# Editing a nanobody against a BrnT family toxin

Target, a BrnT family toxin from Pseudomonadota: MIVWNETKREKNLKDHGIDLAEVGCVFDAPMVTVEDEREKYGEQRLQSLGWFHDRVVFLVWTERNDSARVISCRYGDKHEARAYFEALSI

Starting nanobody, numbered sequentially rather than by an antibody scheme: QLQLVESGGGLVQAGGSMRLSCAASRNFSYHVVGWHRQAPGKQRELVAKIVGDYSIAADSVKGRFTISRDNTKNTVYLQMNSLKVEDTAVYYCAAERGFNGFDYWGQGTQVTVSS

Predicted complex (target, then binder):
């Protein structure tokens, strides 16, 4: 189950055209994830390439006990889309 | 940082089975993890990897090797069935740090398949 901050939701829709309330389905497909090593928030942030409907997205989120808090989501660029599909092959 | 330790290797007869373990020093449930192997005189090769719940094996071991993950133990496994002498190698567990390949490596565990 996902959660979000409403101010971040509004900003993400304005900046990226994606509603954070709708991105839960990203967690139902393969995700290629890295940790944000620039720790400065008191919580570990995760960066994932994932699949949102028919497009690759770049998702920033953090782990919760029973949920994922989604922070931002944007469509991936050409290189990020390539990296996503390459991670799913050998 | 993330430290990886392989275990479970050893001597096994051809046709046998063996399970390797890769234990992590902390939660790595979100990392892409791969098993690689290197036989003497050969280049290191990726044989299987796991991306979240999605797993994939190289053609050379497809149907025989299965990668899996137990996040409650911070451990990734390689189940190797129907082993062949050609599978003899040092097996390495590796994890990606970024989107561009494997950056964290274990020390390796020897698997020897005897005929």
């Amino acid at each position: 189950m996902i959660v979000w901050n409403e101010t971040k939701r509004e900003k993400n829709l304005k900046d990226h055209g994606i509603d954070l309330a709708e991105v839960g389905c990203v967690f139902d497909a393969p995700m290629v994830t890295v940790e944000d090593e620039r720790e400065k928030y008191g919580e570990q942030r995760l960066q994932s390439l994932g699949w949102f409907h028919d497009r690759v997205v770049f998702l920033v989120w953090t782990e919760r006990n029973d949920s994922a808090r989604v922070i931002s989501c944007r469509y991936g660029d050409k290189h990020e889309a390539r990296a996503y599909f390459e991670a799913l092959s050998i | 940082q993330l430290q990886l330790v392989e275990s479970g290797g050893g001597l096994v007869q051809a046709g046998g089975s063996m399970r390797l373990s890769c234990a992590a020093s902390r939660n790595f449930s979100y990392h892409v993890v791969g098993w690689h192997r290197q036989a003497p005189g050969k280049q290191r090769e990726l044989v299987a990897k796991i991306v979240g719940d999605y797993s994939i094996a190289a053609d050379s071991v497809k149907g025989r090797f299965t990668i899996s993950r137990d996040n409650t133990k911070n451990t990734v496994y390689l189940q190797m069935n129907s082993l062949k002498v050609e599978d003899t190698a040092v097996y390495y567990c590796a994890a990606e740090r970024g989107f561009n390949g494997f950056d964290y490596w274990g020390q390796g565990t020897q698997v020897t398949v005897s005929s």

All structures and binding outcomes here were predicted by computer, not measured.

## Trial 1: N27→Y and Y30→T

I'd call N27→Y with Y30→T a predicted loser against the template, meaning the best design so far, here the starting nanobody. In CDR1, Y30 had rested against target T33, L46 and W61 and hydrogen-bonded to target E63. The shorter threonine kept only T33 and W61, while the new Y27 leaned on E63. Lost reach at position 30 may have hurt, but neither edit was tested alone.

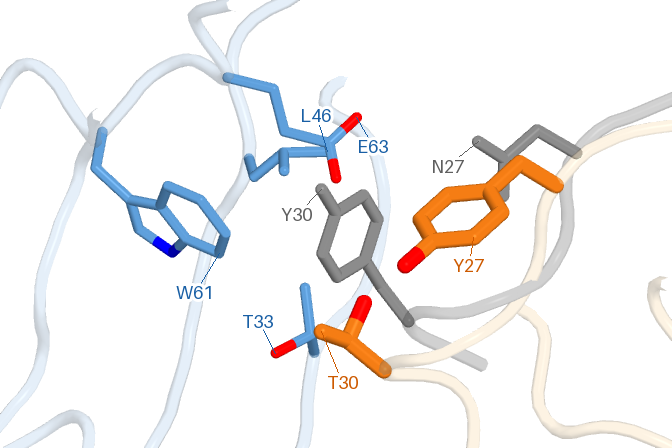
Y30→T and N27→Y near target T33, L46, W61 and E63, with old side chains gray, new ones orange and target residues blue. The close-ups each come from a single predicted structure, whose polar contacts are dashed; a bond that most other predictions lack is treated as absent in the text.

## Trial 2: A57→Y

A57→Y was expected to leave the complex about as stable as before, so the template stayed. This CDR2 position only grazed target I90, whether alanine or tyrosine. The ring added no real contact, and binder Y54 and A58 lost their packing against target L88 and I90, respectively.

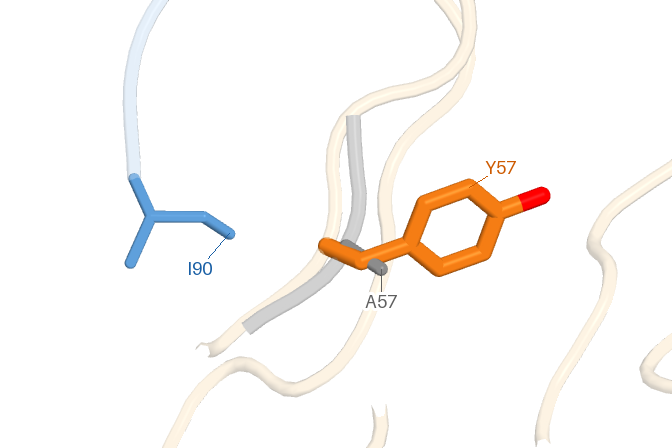
A57→Y beside target I90.

## Trial 3: Y54→M and R97→L

In predicted standing, Y54→M with R97→L roughly matched the template and was not kept. In CDR2, methionine preserved the tyrosine's contact with target L88, but not its hydrogen bond to that residue's backbone or its contact with target P30. In CDR3, leucine gave up the arginine's salt bridge to target E37. The contacts did not explain why these losses were tolerated.

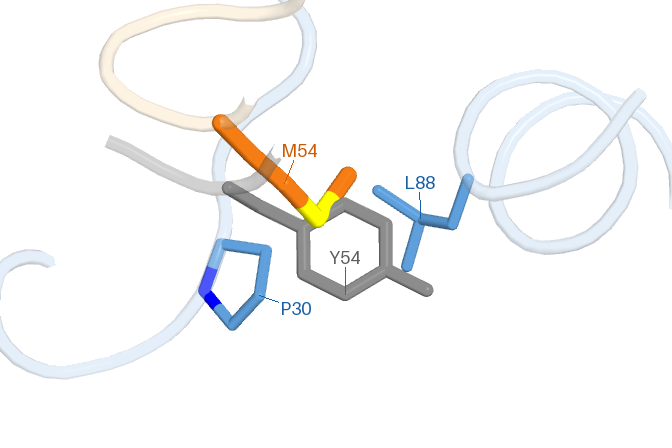
Y54→M beside target P30 and L88.

## Trial 4: Y30→N and Y54→E

Computationally, the binder carrying Y30→N and Y54→E bound less favorably than the template. N30 retained all the tyrosine's partners. E54 still met target P30 but lost L88, and binder K49 lost its hydrogen bond to the target E86 backbone and its packing against A87. A charge beside a nonpolar patch was the likelier culprit, though the pairing left that unproven.

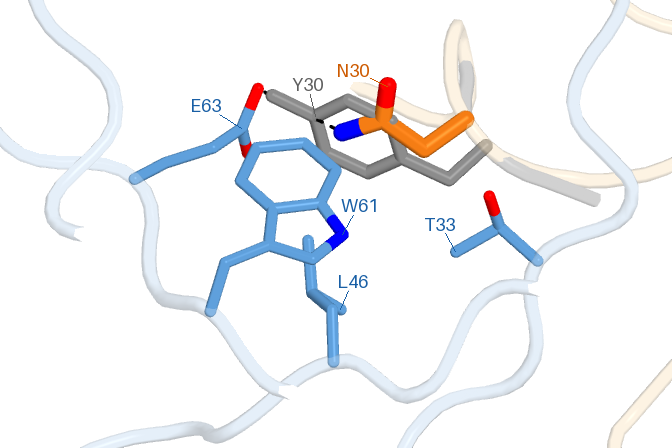
Y30→N among target T33, L46, W61 and E63.

## Trial 5: Y30→W

Relative to the template, Y30→W made an about equivalent binder in the prediction and was set aside. Tryptophan covered target T33, L46 and W61, and lay against E63 without the former hydrogen bond. Its broader ring may have made up for that loss.

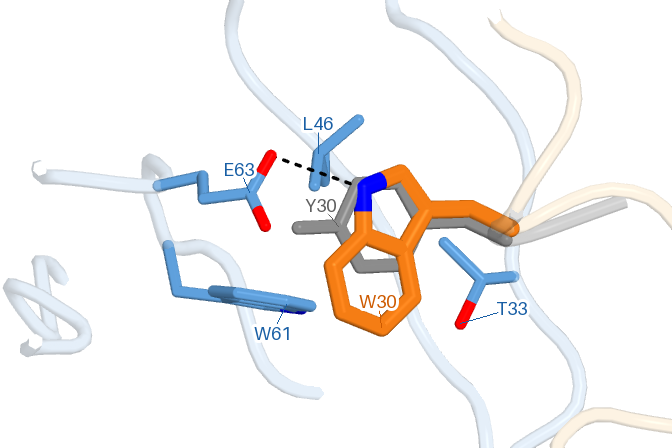
Y30→W among target T33, L46, W61 and E63.

## Trial 6: Y54→V and I56→N

With Y54→V and I56→N, the nanobody was predicted to be a far looser partner than the template. Valine scarcely reached target P30 and L88. Nearby in CDR2, N56 kept target I90 and bonded to the L88 backbone, but lost the isoleucine's contact with S89.

Binder K49 again lost contacts with target E86 and A87, and CDR1 rearranged its hydrogen bonds. Together, the edits probably removed too much nonpolar cover from the target's C-terminal end.

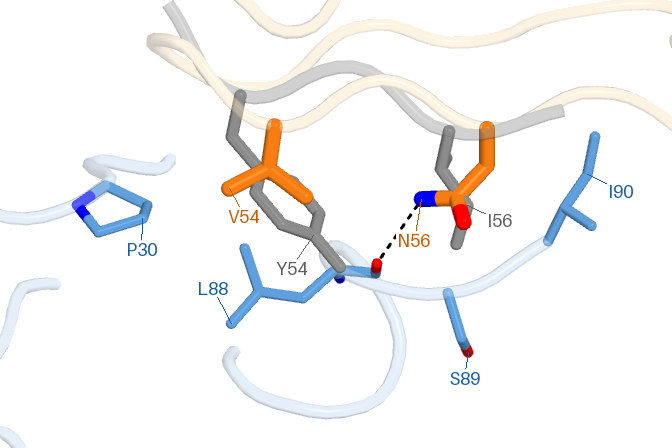
I56→N and Y54→V near target P30, L88, S89 and I90.

## Trial 7: Y30→H

I'd call Y30→H a predicted winner, and it entered the template. Like tyrosine, histidine sat against target T33, L46 and W61 and hydrogen-bonded to E63, so the contacts alone did not explain the gain. A compact polar ring may combine packing and hydrogen bonding more comfortably here than tyrosine or tryptophan.

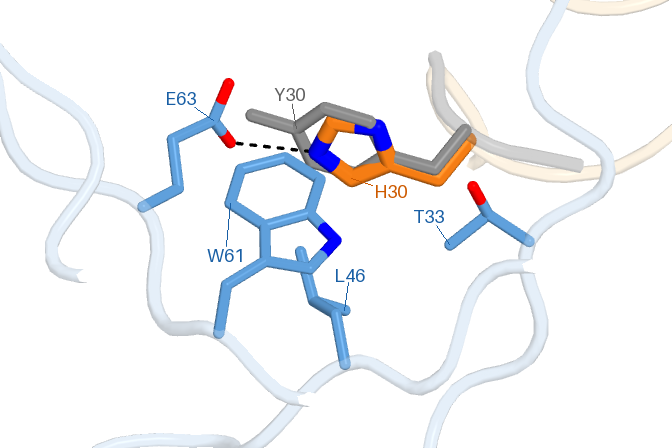
Y30→H among target T33, L46, W61 and E63.

## Trial 8: F99→A

F99→A was expected to weaken the complex relative to the new template. This CDR3 phenylalanine had spanned target V32, V34, Q47, L49 and F58, a mostly hydrophobic strand surface. Alanine merely brushed V34. Binder H31 and I56 gained contacts elsewhere, but these apparently could not replace the buried ring.

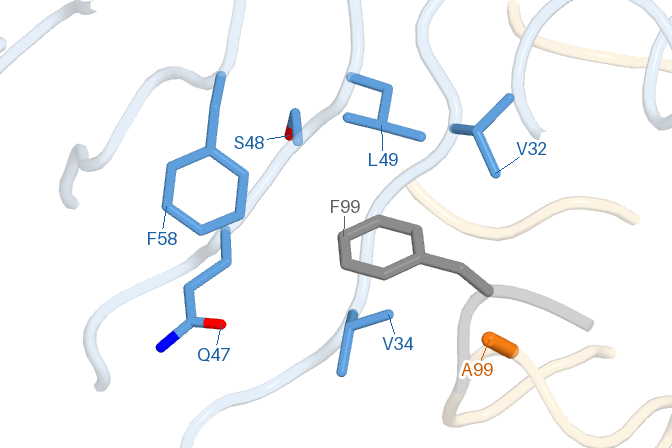
F99→A facing target V32, V34, Q47, S48, L49 and F58.

## Trial 9: N27→Y and G52→E

The pair N27→Y and G52→E underperformed the template in the prediction. Both positions had made only glancing contact. Now Y27 hydrogen-bonded to target E63, while E52, in CDR2, lay against target M31 and bonded to T33. These added contacts did not account for the decline. N27→Y had appeared in two losing pairs, which made it suspect without isolating its effect.

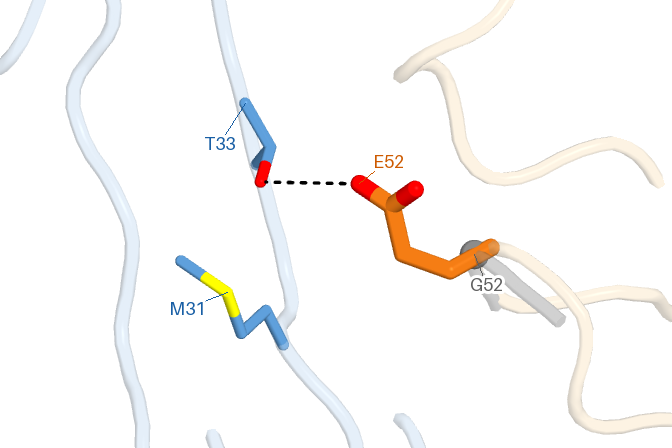
G52→E beside target M31 and T33.

## Trial 10: I56→A

Computationally, the binder carrying I56→A bound far less favorably than the template. Alanine still touched target I90 but lost S89, and binder K49 also lost its contact with I90. So large an effect from one edit suggested that bulk at position 56 both covers the target's tail and holds it against neighboring binder residues.

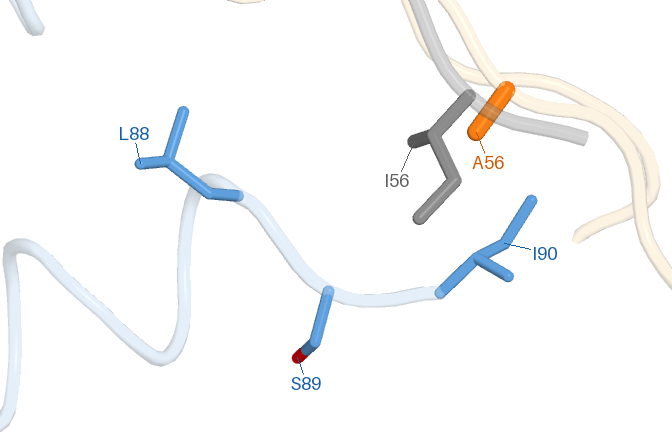
I56→A near target L88, S89 and I90.

## Trial 11: V51→T and R97→L

Relative to the template, V51→T with R97→L made a poorer predicted binder. In CDR2, V51 had nestled against target V32 and L88. Threonine, similar in shape but polar, traded that packing for a hydrogen bond to the target M31 backbone. L97 forfeited the salt bridge to target E37, and binder K49 slipped off target I90. Since R97→L had been tolerated in trial 3, threonine was a plausible cause, but the template and companion edit both differed.

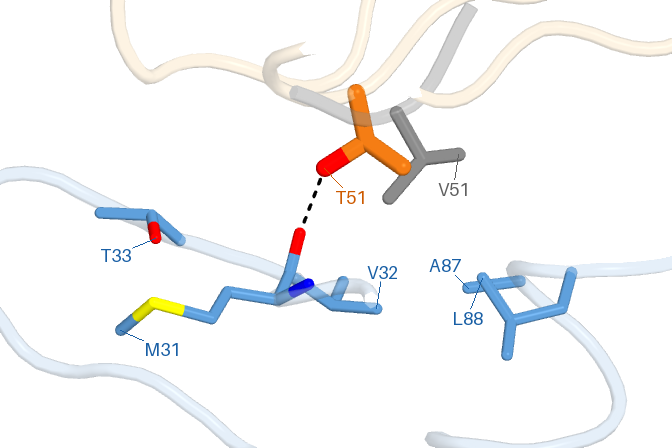
V51→T near target M31, V32, T33, A87 and L88.

## Trial 12: R26→Y and K49→D

With R26→Y and K49→D, the nanobody was modelled as a far looser partner than the template. R26, in CDR1, had formed salt bridges with target E35 and E37. K49, in CDR2, had hydrogen-bonded to the backbone of target E86, A87 and S89, around a helix end.

The edited binder could not be placed reliably, so its contacts were unknown. Both edits removed positive charge, and aspartate would probably repel the carbonyl oxygens that suited lysine.

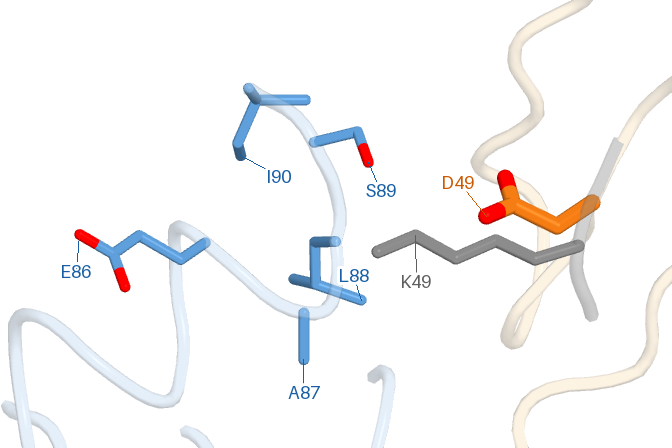
K49→D with target E86 through I90.

## Trial 13: G52→D and I56→L

I'd call G52→D with I56→L a winner for predicted binding, and both edits joined H30 in the template. Where glycine had hardly met target M31, aspartate pressed against it and bonded to its backbone. Leucine kept target S89 and I90 and added L88, perhaps because it branches farther from the backbone than isoleucine.

Binder F99 also gained target S48, while binder Y54 lost its hydrogen bond to target L88. Either edit, or both, could have supplied the benefit.

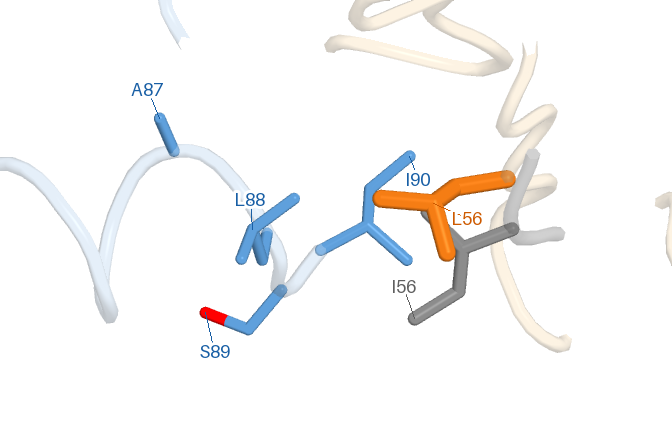
I56→L near target A87, L88, S89 and I90.

## Trial 14: R97→I

R97→I was expected to weaken the complex relative to this template. The salt bridge to target E37 disappeared, and isoleucine only skimmed target V34. This suggested that the charge pair helped here, although trial 3 had shown that losing it was not always costly.

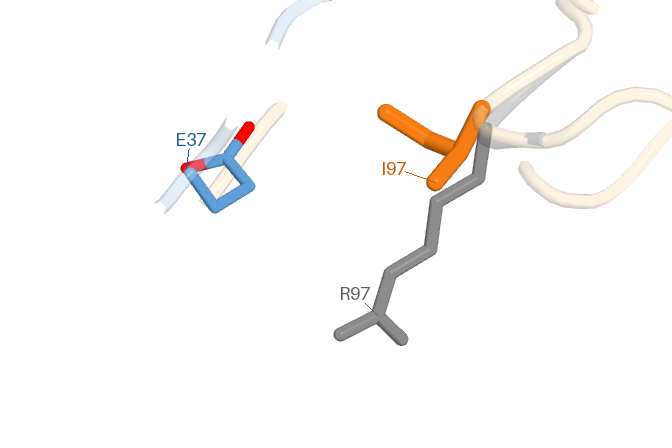
R97→I beside target E37.

## Trial 15: R26→K and V51→A

In predicted standing, R26→K with V51→A fell far below the template. Despite keeping the charge, lysine lost the salt bridge to target E35 and found no lasting partner. Alanine gave up the valine's packing against target V32 and L88. Binder D52 also lost its bond to target M31, though binder Y104 gained one to target E37. Shorter reach at either edited position could have caused the drop.

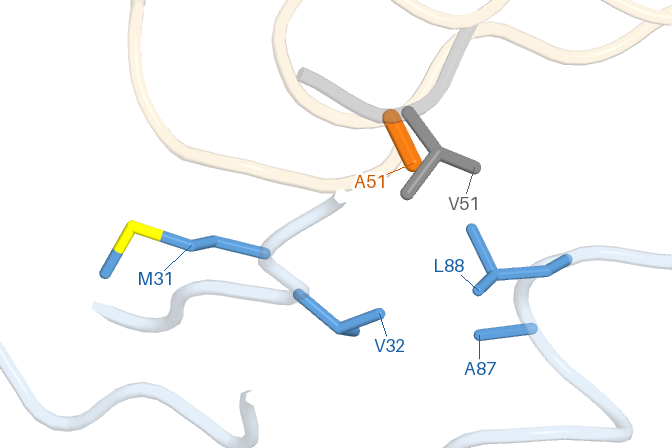
V51→A near target M31, V32, A87 and L88.

## Trial 16: E96→L and G98→T

Computationally, the binder carrying E96→L and G98→T bound more favorably than the template, and both edits were kept. These CDR3 positions stayed at the fringe, with L96 grazing target V32 and V34, and T98 grazing V34. Elsewhere, the backbone of binder N27 gained a hydrogen bond to target Q44, and binder Y104 gained one to target E37.

Direct contacts explained little. Removing a charge near the valines or stiffening the loop by replacing glycine might have helped.

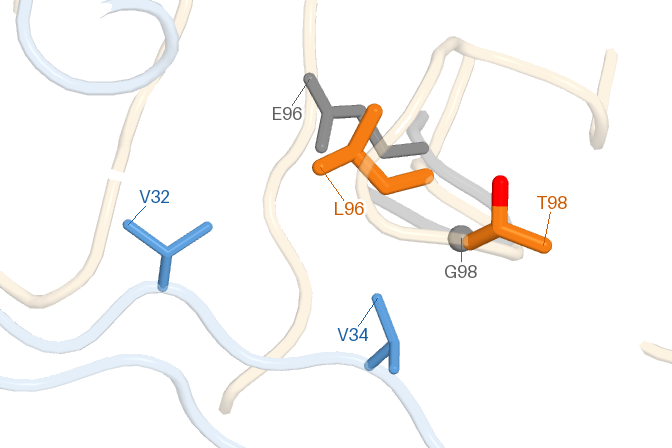
E96→L and G98→T near target V32 and V34.

## The resulting design

The overall best design carried Y30→H, G52→D, I56→L, E96→L and G98→T. It was predicted to bind far better than the starting nanobody, with a confidently modelled interface.

Final sequence: QLQLVESGGGLVQAGGSMRLSCAASRNFSHHVVGWHRQAPGKQRELVAKIVDDYSLAADSVKGRFTISRDNTKNTVYLQMNSLKVEDTAVYYCAALRTFNGFDYWGQGTQVTVSS

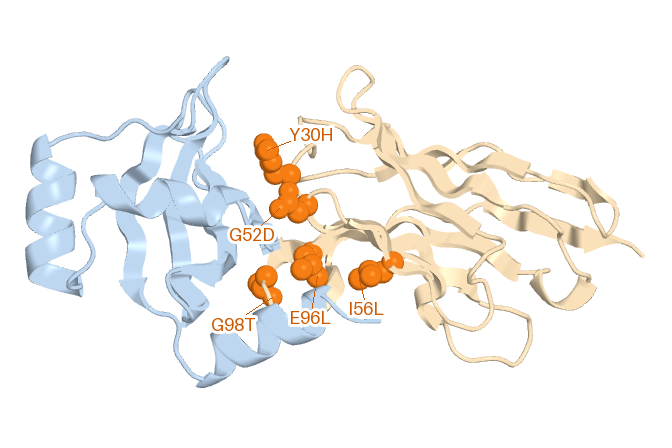
The final complex, with the target pale blue, the binder pale orange and side chains that differ from the start as orange spheres.

## What this target wants from a binder

The predictions favored hydrophobic cover in two places: a large side chain like binder F99 on the target's strands, and a bulky aliphatic residue at binder position 56 on its tail. Alanine at either position hurt. Binder V51 and Y54 added packing, and smaller or more polar replacements generally fared poorly, though only in pairs, and methionine at 54 was tolerated.

Around that core, the favored design kept binder R26 and R97 facing target E35 and E37, and binder K49 bonding to the target's C-terminal backbone. Histidine at binder position 30, next to target W61 and E63, was the only improvement isolated by a single edit. Binder D52 with L56, and L96 with T98, were supported only as pairs.

The predictions generally disfavored trimming the hydrophobic anchors, trading their packing for hydrogen bonds, or replacing those basic residues. Extra contacts alone did not guarantee better predicted binding.